# Fitting an antibody to a Streptomyces carrier domain

The surface this antibody covered was largely helical and rich in acidic side chains, with aromatic rings among them and a few loop residues alongside. It belonged to a carrier domain-containing protein from Streptomyces. All structures and outcomes here were computed, and none was measured in an experiment.

Target sequence: MDTPQAAHDRDIAWRIGRQVRSLLAVPDALTDDELAWADLFDHGLTSKEALVLVAWLKDEFGVNVQPRVVWGDPYVAALTELVASGGNGR

Starting antibody Fv: VH: EVQLVQSGAEVKKPGESLRISCKGSGYTFTKYWIEWVRQMPGKGLEWMGDIKPRDSLTNYSPSFQGHVTISADKSISTAYLQWSSLKASDTAMYYCARVKSPGQPRDLYWGQGTLVTVSS VL: DIVMTQTPLSLPVTPGEPASISCKSSQSLQDPGGYIDLLTWYLQKPGQSPQLLIYWASKRASGVPDRFSGSGSGTDFTLKISRVEAEDVGVYYCQNRKLYSSTFGQGTKLEIK

Here is the predicted structure of the unmutated complex.
């Protein structure tokens, strides 16, 4: 059953995934489900790209995320959870 | 070859401290999560928590929060599980496991276990 | 915490016959994107560390015989063994692998009768 919150979270996940594909060297063959749980360091995440992603998250969702959080949890799925919670830590 | 080698069996008394270890080799230690799982004698598996050694990002099961400390020393590729004051109910087998992605555990690898016996 | 409930807790089986184990979660195990279910199955043979059987509810781990299959979604999951062999004895666990807080089911002890 798709709740309003679930639909909202899926939209966040899709938008973050699209931005990650634009920002990093993600293979076209990597599906969205595979990307959601892929270690972004394997796809070119660096300190530069982490800063770009943090800035984009603030601009896109109004969420302030520290770069070290991206380092610790370098997954689209983890970023989605963080954005859905309003930027609160775990 | 990937290996997770855990420290040897321990026999302790209630109130004593203890730190057990899980040493990883054959892979890039800092890129993987290490999880700890408890199995009390004759009982099921219980997830205790995990750590990402690169950044020491640590998560605890509510049942173990404040009771144990999970840590890692990435310079020697070793994760730790520590008690400041053991209880008899801490008698159990303790496993470590590593996984590249918590949500995609197809590459999950288990240590051999460490038996901890706490008796008066 | 997400409660994982396995049934049955004890499962005596005649060799060559099928077996089925149910696992229910108190909350949906879908990942945030709704792509997959974060449910794993393990077998712990007597005296051994657990071994991964199934991940994402239905994906067989490397080296796992095709007589093992997983199905289900959301909160209701099933592990099936199409023809039980003697080497399949042990305790089967389901586990939720949602980020940052994970739980196991109670275990199902499969025995040859």
């Amino acid at each position: 059953m798709d709740t309003p919150q679930a639909a909202h979270d899926r939209d966040i996940a899709w938008r973050i995934g699209r931005q990650v594909r634009s920002l990093l060297a993600v293979p076209d063959a990597l599906t969205d489900d595979e990307l959601a749980w892929a270690d972004l360091f394997d796809h070119g995440l660096t300190s530069k790209e982490a800063l770009v992603l943090v800035a984009w998250l603030k601009d896109e969702f109004g969420v302030n995320v520290q770069p070290r959080v991206v380092w610790g949890d370098p997954y689209v799925a983890a970023l989605t959870e963080l954005v859905a919670s309003g930027g609160n830590g775990r | 070859e990937v290996q997770l080698v855990q420290s040897g069996a321990e026999v302790k008394k209630p109130g004593e401290s203890l730190r057990i270890s899980c040493k990883g080799s054959g892979y890039t230690f800092t890129k993987y999560w290490i999880e700890w799982v408890r199995q009390m004698p004759g009982k099921g598996l219980e997830w205790m928590g995990d750590i990402k050694p690169r950044d020491s990002l640590t998560n605890y099961s509510p049942s173990f929060q404040g009771h144990v400390t999970i840590s890692a020393d990435k310079s020697i590729s070793t994760a730790y599980l520590q008690w400041s004051s053991l209880k008899a109910s801490d008698t159990a087998m303790y496993y470590c496991a590593r996984v590249k992605s918590p949500g995609q555990p197809r590459d999950l690898y288990w240590g051999q276990g460490t038996l901890v016996t706490v008796s008066s | 915490d997400i409660v994982m409930t396995q049934t049955p807790l004890s499962l005596p089986v005649t060799p060559g016959e099928p077996a089925s184990i149910s696992c229910k979660s108190s909350q949906s195990l879908q990942d945030p994107g709704g792509y997959i279910d974060l449910l794993t199955w393990y077998l712990q043979k007597p005296g051994q560390s657990p071994q991964l059987l199934i991940y994402w509810a239905s994906k067989r781990a490397s080296g796992v015989p095709d007589r093992f299959s997983g199905s289900g979604s959301g909160t209701d999951f099933t592990l099936k063994i199409s023809r039980v062999e003697a080497e399949d004895v042990g305790v089967y666990y389901c586990q939720n692998r949602k980020l940052y807080s994970s739980t196991f089911g109670q275990g199902t002890k499969l025995e040859i009768k």

Binder residues are marked HC (heavy chain) or LC (light chain) and numbered sequentially along each chain. Unmarked residues are the target's. Each variant was built on, and compared with, the working design, meaning the best one so far.

## HC P102K, HC G103R and LC W56L

In CDR-H3, HC Pro102 rested on Tyr75 and HC Gly103 grazed Trp37. LC Trp56 in CDR-L2 brushed Asp33 and Trp37. The variant ranked far lower, with no reliable pose. Two long, positive side chains may have crowded the loop, despite the acidic surroundings.

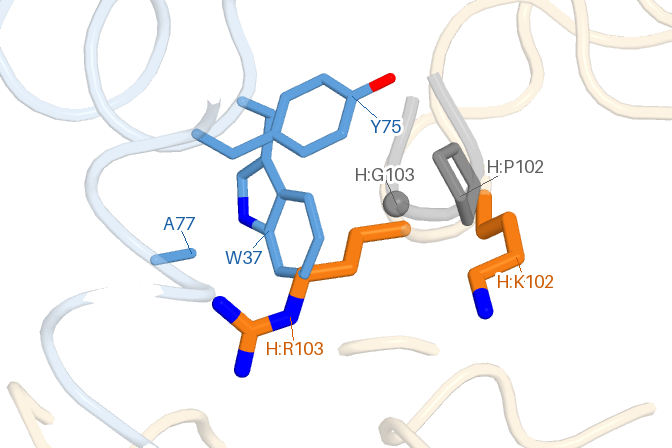
HC G103R and P102K overlaid on the earlier pose near Trp37 and Tyr75, with old side chains gray, new ones orange and target residues blue. These views use one predicted model apiece and draw its polar contacts as dashes; the discussion ignores those that don't recur across predictions.

## HC G103R, LC P32I and LC G33R

HC Gly103 lay beside Trp37. In CDR-L1, LC Pro32 touched Thr80 and LC Gly33 skimmed Arg10 and Ala13. This combination also ranked far lower and could not be placed confidently. Replacing two glycines with arginine possibly cost both space and backbone freedom.

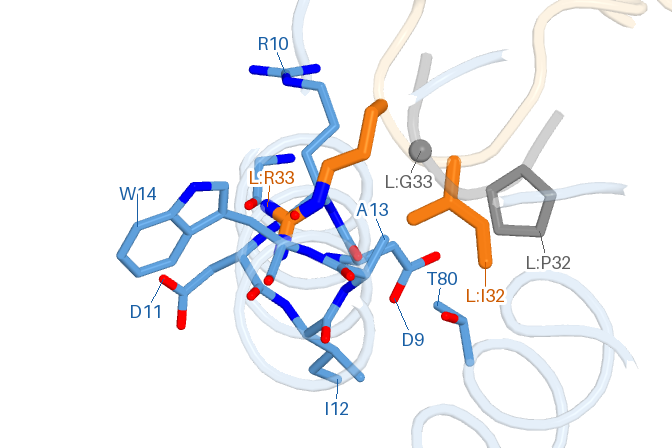
LC P32I and G33R overlaid on the earlier pose near Arg10, Ala13 and Thr80.

## HC N59D and HC G103P

HC Asn59 in CDR-H2 hydrogen-bonded to Arg90, while HC Gly103 hardly met Trp37. The ranking held steady, so the starting design stayed. HC Asp59 formed a salt bridge with Arg90 and HC Pro103 settled against Trp37, but CDR-H3 lost contacts with Tyr75, perhaps cancelling the gains.

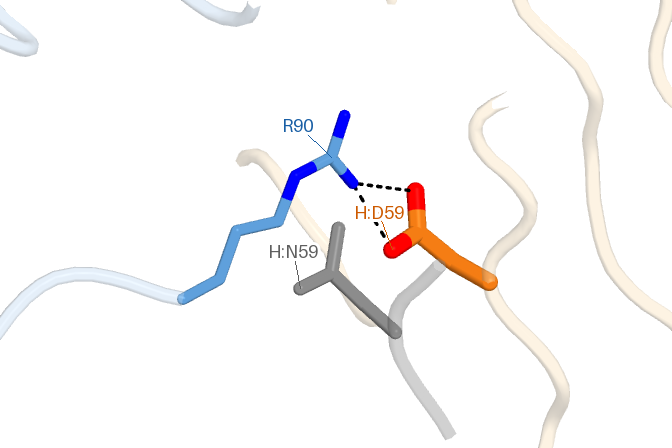
HC N59D beside Arg90.

## HC D55V and LC K98R

HC Asp55 in CDR-H2 lay against Trp71 and Gly72, and LC Lys98 in CDR-L3 had no lasting contact. The pair ranked higher and entered the working design.

HC Val55 packed against Arg68 and Trp71, with a backbone hydrogen bond to Arg68. LC Arg98 made a salt bridge to Glu81, although HC Lys100 lost its own to Asp42. Valine plausibly suited an aromatic neighbour better than a carboxylate did, and arginine offered a broader charged tip. Either change could have driven the gain.

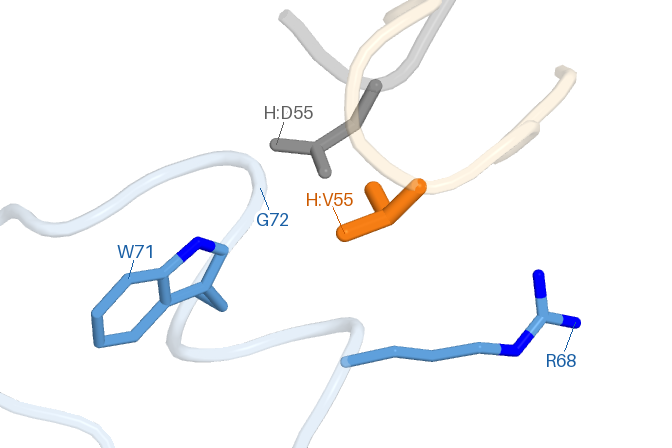
HC D55V among Arg68, Trp71 and Gly72.

## HC L57Q and LC G33E

HC Leu57 in CDR-H2 touched Val69 and Arg90, and LC Gly33 sat at the edge of Arg10 and Ala13. The result ranked far lower, without a dependable pose. Glutamine may have weakened a nonpolar contact, or the glycine site may have had no room for glutamate.

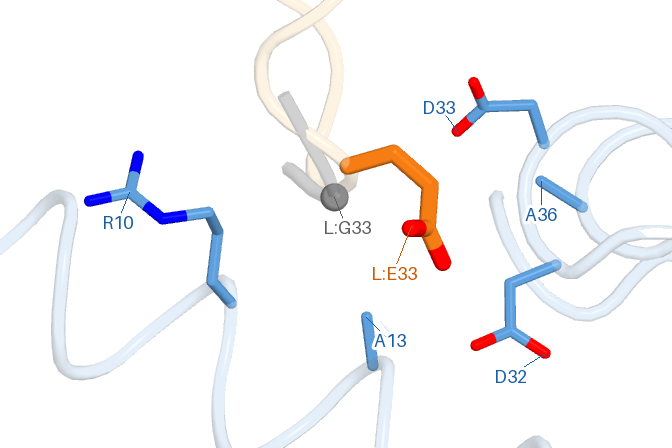
LC G33E near Arg10, Ala13, Asp32 and Asp33.

## HC R54Y and HC S56T

In CDR-H2, HC Arg54 leaned on Trp71 and the backbone of HC Ser56 hydrogen-bonded to Arg68. The variant ranked about level and was set aside. Both interactions survived, probably because tyrosine also offers a flat face and a backbone bond needs no particular side chain.

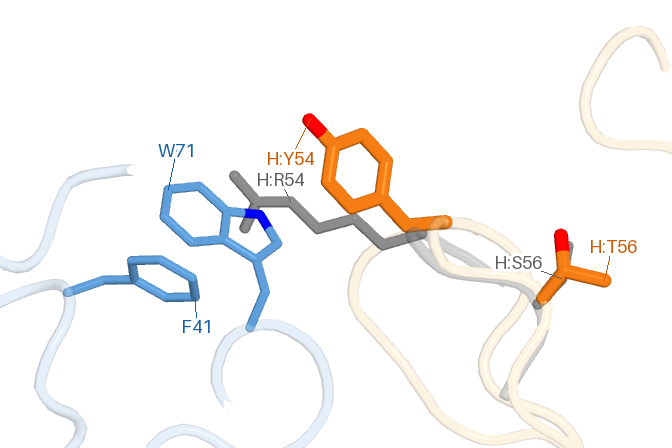
HC R54Y and S56T near Phe41 and Trp71.

## HC S101V and LC Y35F

HC Ser101 in CDR-H3 hydrogen-bonded to Asp73 and touched Tyr75. LC Tyr35 in CDR-L1 covered Asp32, Asp33 and Ala36. These modest-looking changes ranked far lower and left the pose uncertain. Each removed a hydroxyl, but only the serine's had been making a hydrogen bond to the target, so it was the likelier loss.

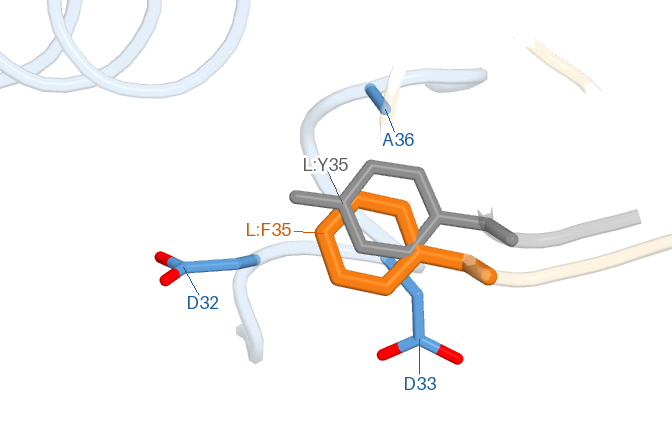
LC Y35F beside Asp32, Asp33 and Ala36.

## HC L57F and LC I36F

HC Leu57 contacted Val69 and Arg90, while LC Ile36 in CDR-L1 met Trp37. The ranking barely moved, and neither change was kept. The rings added Gly72 and Asp33 respectively, but LC Asp31 lost its hydrogen bond to Trp37, which may have offset the extra packing.

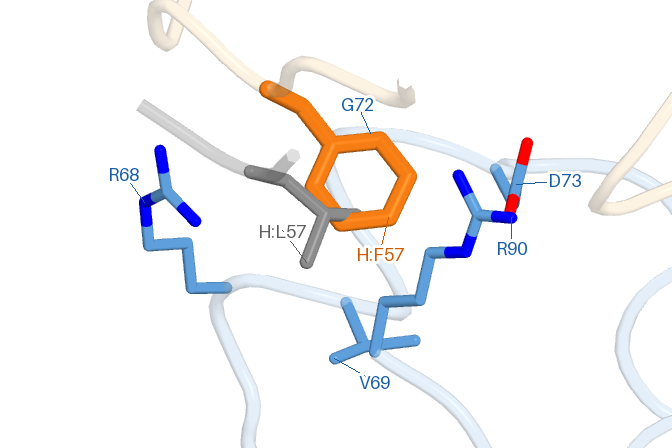
HC L57F near Val69, Gly72 and Arg90.

## HC K52R and LC I36V

HC Lys52 in CDR-H2 touched Gly72 and hydrogen-bonded to its backbone. LC Ile36 rested on Trp37. This variant ranked higher and became the working design.

HC Arg52 formed a salt bridge with Asp73, and LC Val36 shifted its contact to Asp33. Nearby, HC Trp33 regained a hydrogen bond to Tyr75 and HC Arg54 bonded to the Trp71 backbone. Arginine's fit to a carboxylate probably helped organize this patch, though the change was never tested alone.

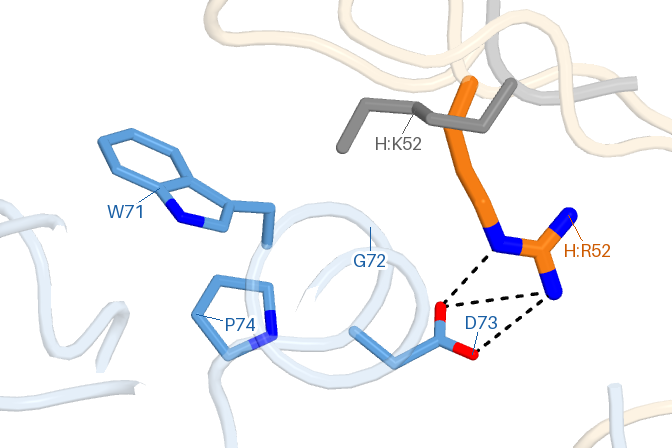
HC K52R beside Gly72 and Asp73.

## HC V55H and HC G103L

HC Val55 nestled against Arg68, Trp71 and Gly72, and HC Gly103 just reached Trp37. Together the changes ranked far lower, and no convincing pose emerged. Both added bulk where space may have been short.

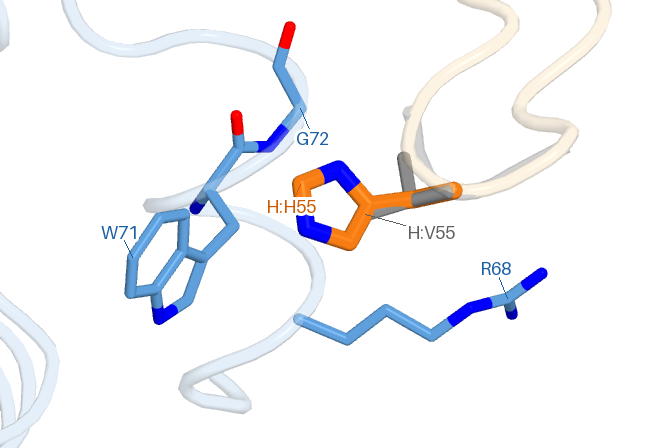
HC V55H overlaid on the earlier pose among Arg68, Trp71 and Gly72.

## LC P32V and LC V36P

LC Pro32 sat on Ala77 and Thr80, and LC Val36 on Asp33. Moving the proline ranked about the same, so it was not adopted. LC Val32 touched Asp9, Thr80 and Glu81, while LC Pro36 kept Asp33. However, LC Asp31 came close to the like-charged Glu81, a possible counterweight to the new packing.

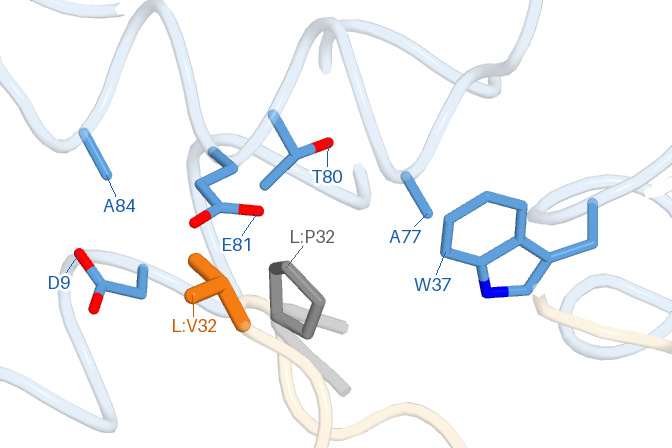
LC P32V near Asp9, Thr80 and Glu81.

## HC L57E and HC G103M

HC Leu57 now lay against Arg68, with HC Gly103 still skirting Trp37. The variant ranked far lower. HC Glu57 did form a salt bridge with Arg68, and HC Met103 reached Trp37 and Glu81, but HC Trp33 lost its hold on Tyr75. Accommodating the methionine may have shifted the binder off more useful contacts.

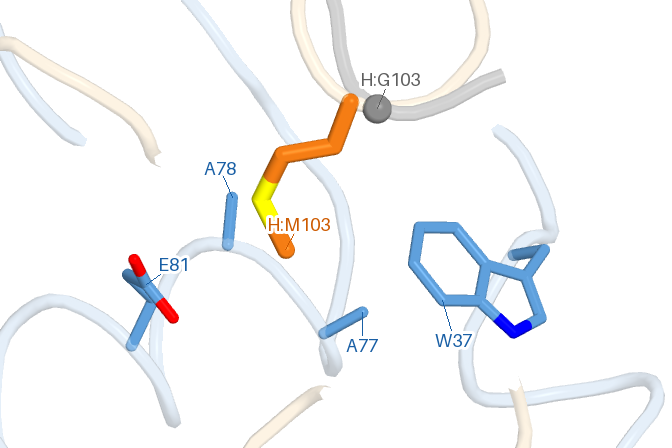
HC G103M near Trp37 and Glu81, with the old binder overlaid on the new pose.

## LC P32H and LC L99P

LC Pro32 contacted Ala77 and Thr80, while LC Leu99 in CDR-L3 packed against Trp37 and Ala78. This pairing ranked far lower. LC His32 gained hydrogen bonds with Asp9 and Glu81, but LC Pro99 made no stable contact, and HC Trp33 again let go of Tyr75. The new polar bonds apparently could not replace the leucine's hydrophobic packing.

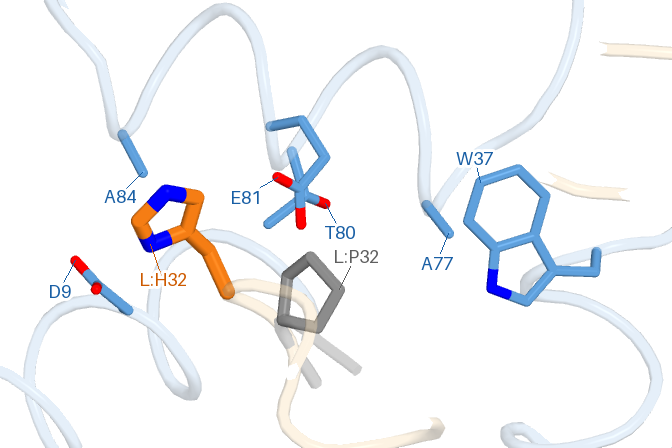
LC P32H near Asp9, Glu81 and Ala84.

## HC L57Y, LC P32V and LC V36P

HC Leu57 touched Arg68, LC Pro32 touched Ala77 and Thr80, and LC Val36 touched Asp33. The trio ranked on a par with the working design, which stayed in place. HC Tyr57 met Gly72, and the LC changes repeated their earlier contacts. Tyrosine thus seemed tolerated, with no evident benefit.

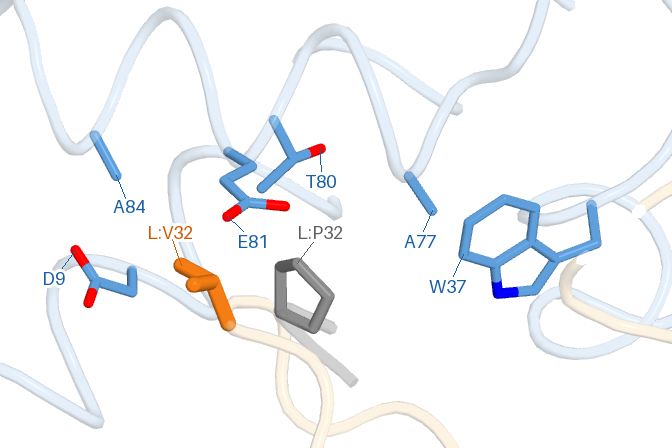
LC P32V with Asp9, Ala77, Thr80 and Glu81.

## HC S101R, HC G103D and LC L38F

All three original residues bordered Trp37: HC Ser101 hydrogen-bonded to its backbone, HC Gly103 grazed it, and LC Leu38 in CDR-L1 packed against it. The ranking came out far lower, with no trustworthy pose. Three larger side chains around one tryptophan probably overfilled the site.

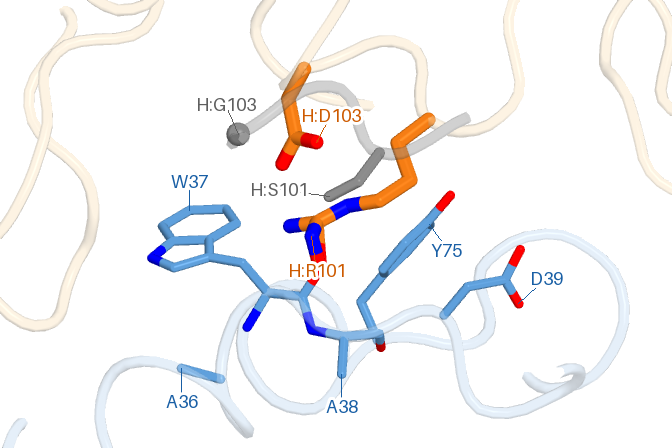
HC S101R and G103D overlaid on the earlier pose near Trp37, Asp39 and Tyr75.

## HC R54H and HC P102E

HC Arg54 covered Phe41 and Trp71 and bonded to the latter's backbone. HC Pro102 rested on Tyr75. The variant ranked far lower. HC His54 scarcely reached Trp71, HC Glu102 found no steady partner, and HC Trp33 lost Tyr75. Weaker packing on the target's aromatic rings was the likely cost.

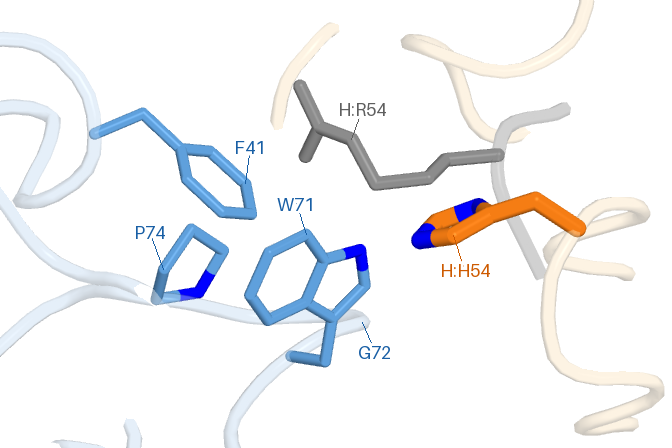
HC R54H near Phe41 and Trp71.

## HC L57Y, LC P32V and LC Y35W

HC Leu57 lay on Arg68, LC Pro32 on Ala77 and Thr80, and LC Tyr35 on Asp32 and Asp33. This set ranked higher and was carried forward.

HC Tyr57 kept Arg68, and LC Val32 met Asp9 and Glu81. LC Trp35 retained both aspartates and spread across Ala13, Ala36, Val76, Ala77 and Thr80, while the LC Gly34 backbone bonded to Arg10. The broad indole probably mattered most, since the other two changes had brought no gain when combined with LC V36P.

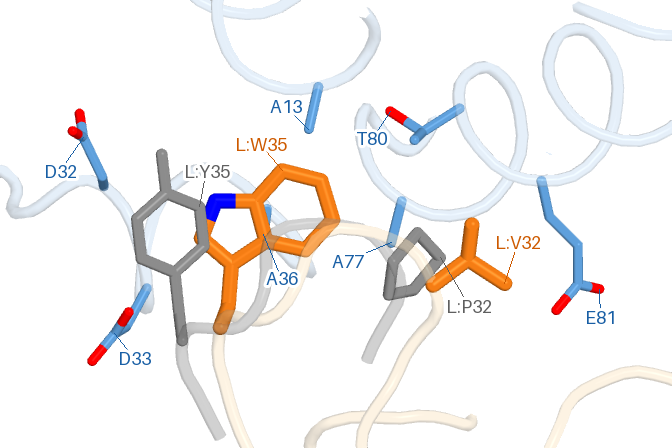
LC Y35W and P32V among Ala13, Asp32, Asp33, Ala36, Ala77, Thr80 and Glu81.

## The final design

That variant was the best overall, ranking far higher than the start with a confidently predicted interface. It carried HC K52R, D55V and L57Y, plus LC P32V, Y35W, I36V and K98R.

Final sequence: VH: EVQLVQSGAEVKKPGESLRISCKGSGYTFTKYWIEWVRQMPGKGLEWMGDIRPRVSYTNYSPSFQGHVTISADKSISTAYLQWSSLKASDTAMYYCARVKSPGQPRDLYWGQGTLVTVSS VL: DIVMTQTPLSLPVTPGEPASISCKSSQSLQDVGGWVDLLTWYLQKPGQSPQLLIYWASKRASGVPDRFSGSGSGTDFTLKISRVEAEDVGVYYCQNRRLYSSTFGQGTKLEIK

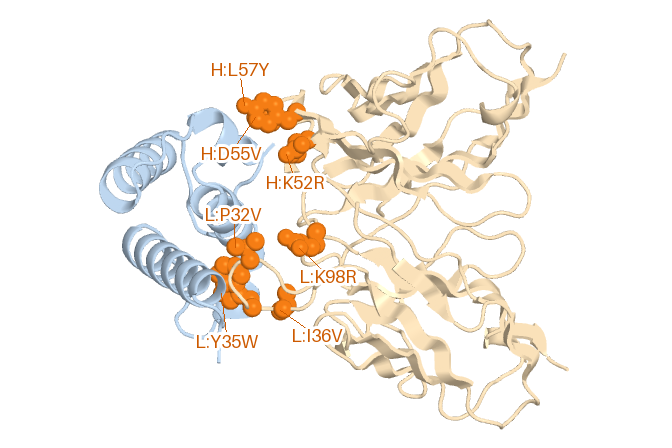
The final complex, with the target pale blue, the binder pale orange and side chains that differ from the start as orange spheres.

## What this target wants from a binder

The predictions favored close packing around the target's aromatic residues. HC Trp33, Ser101 and Pro102 held Tyr75, LC Leu38, Trp56 and Leu99 lined Trp37, and HC Arg54 and Val55 covered Trp71. A large aromatic at LC 35 suited the alanine-rich patch between the helices.

They also favored positive side chains with specific acidic partners: HC Arg52 with Asp73, HC Arg54 with Asp39, HC Lys100 with Asp42, and LC Arg98 with Glu81. HC 57 accepted leucine or an aromatic ring, and LC 32 and 36 tolerated several nonpolar residues.

The changes to avoid are less certain, because none was tested singly. Every variant replacing HC Ser101, HC Pro102, LC Gly33 or LC Leu99 ranked far lower, as did those with glutamine or glutamate at HC 57, histidine at HC 54 or 55, or any tested substitute but proline at HC 103. The predictions favored a compact CDR-H3 tip, and new polar bonds did not make up for losing the grip on Tyr75.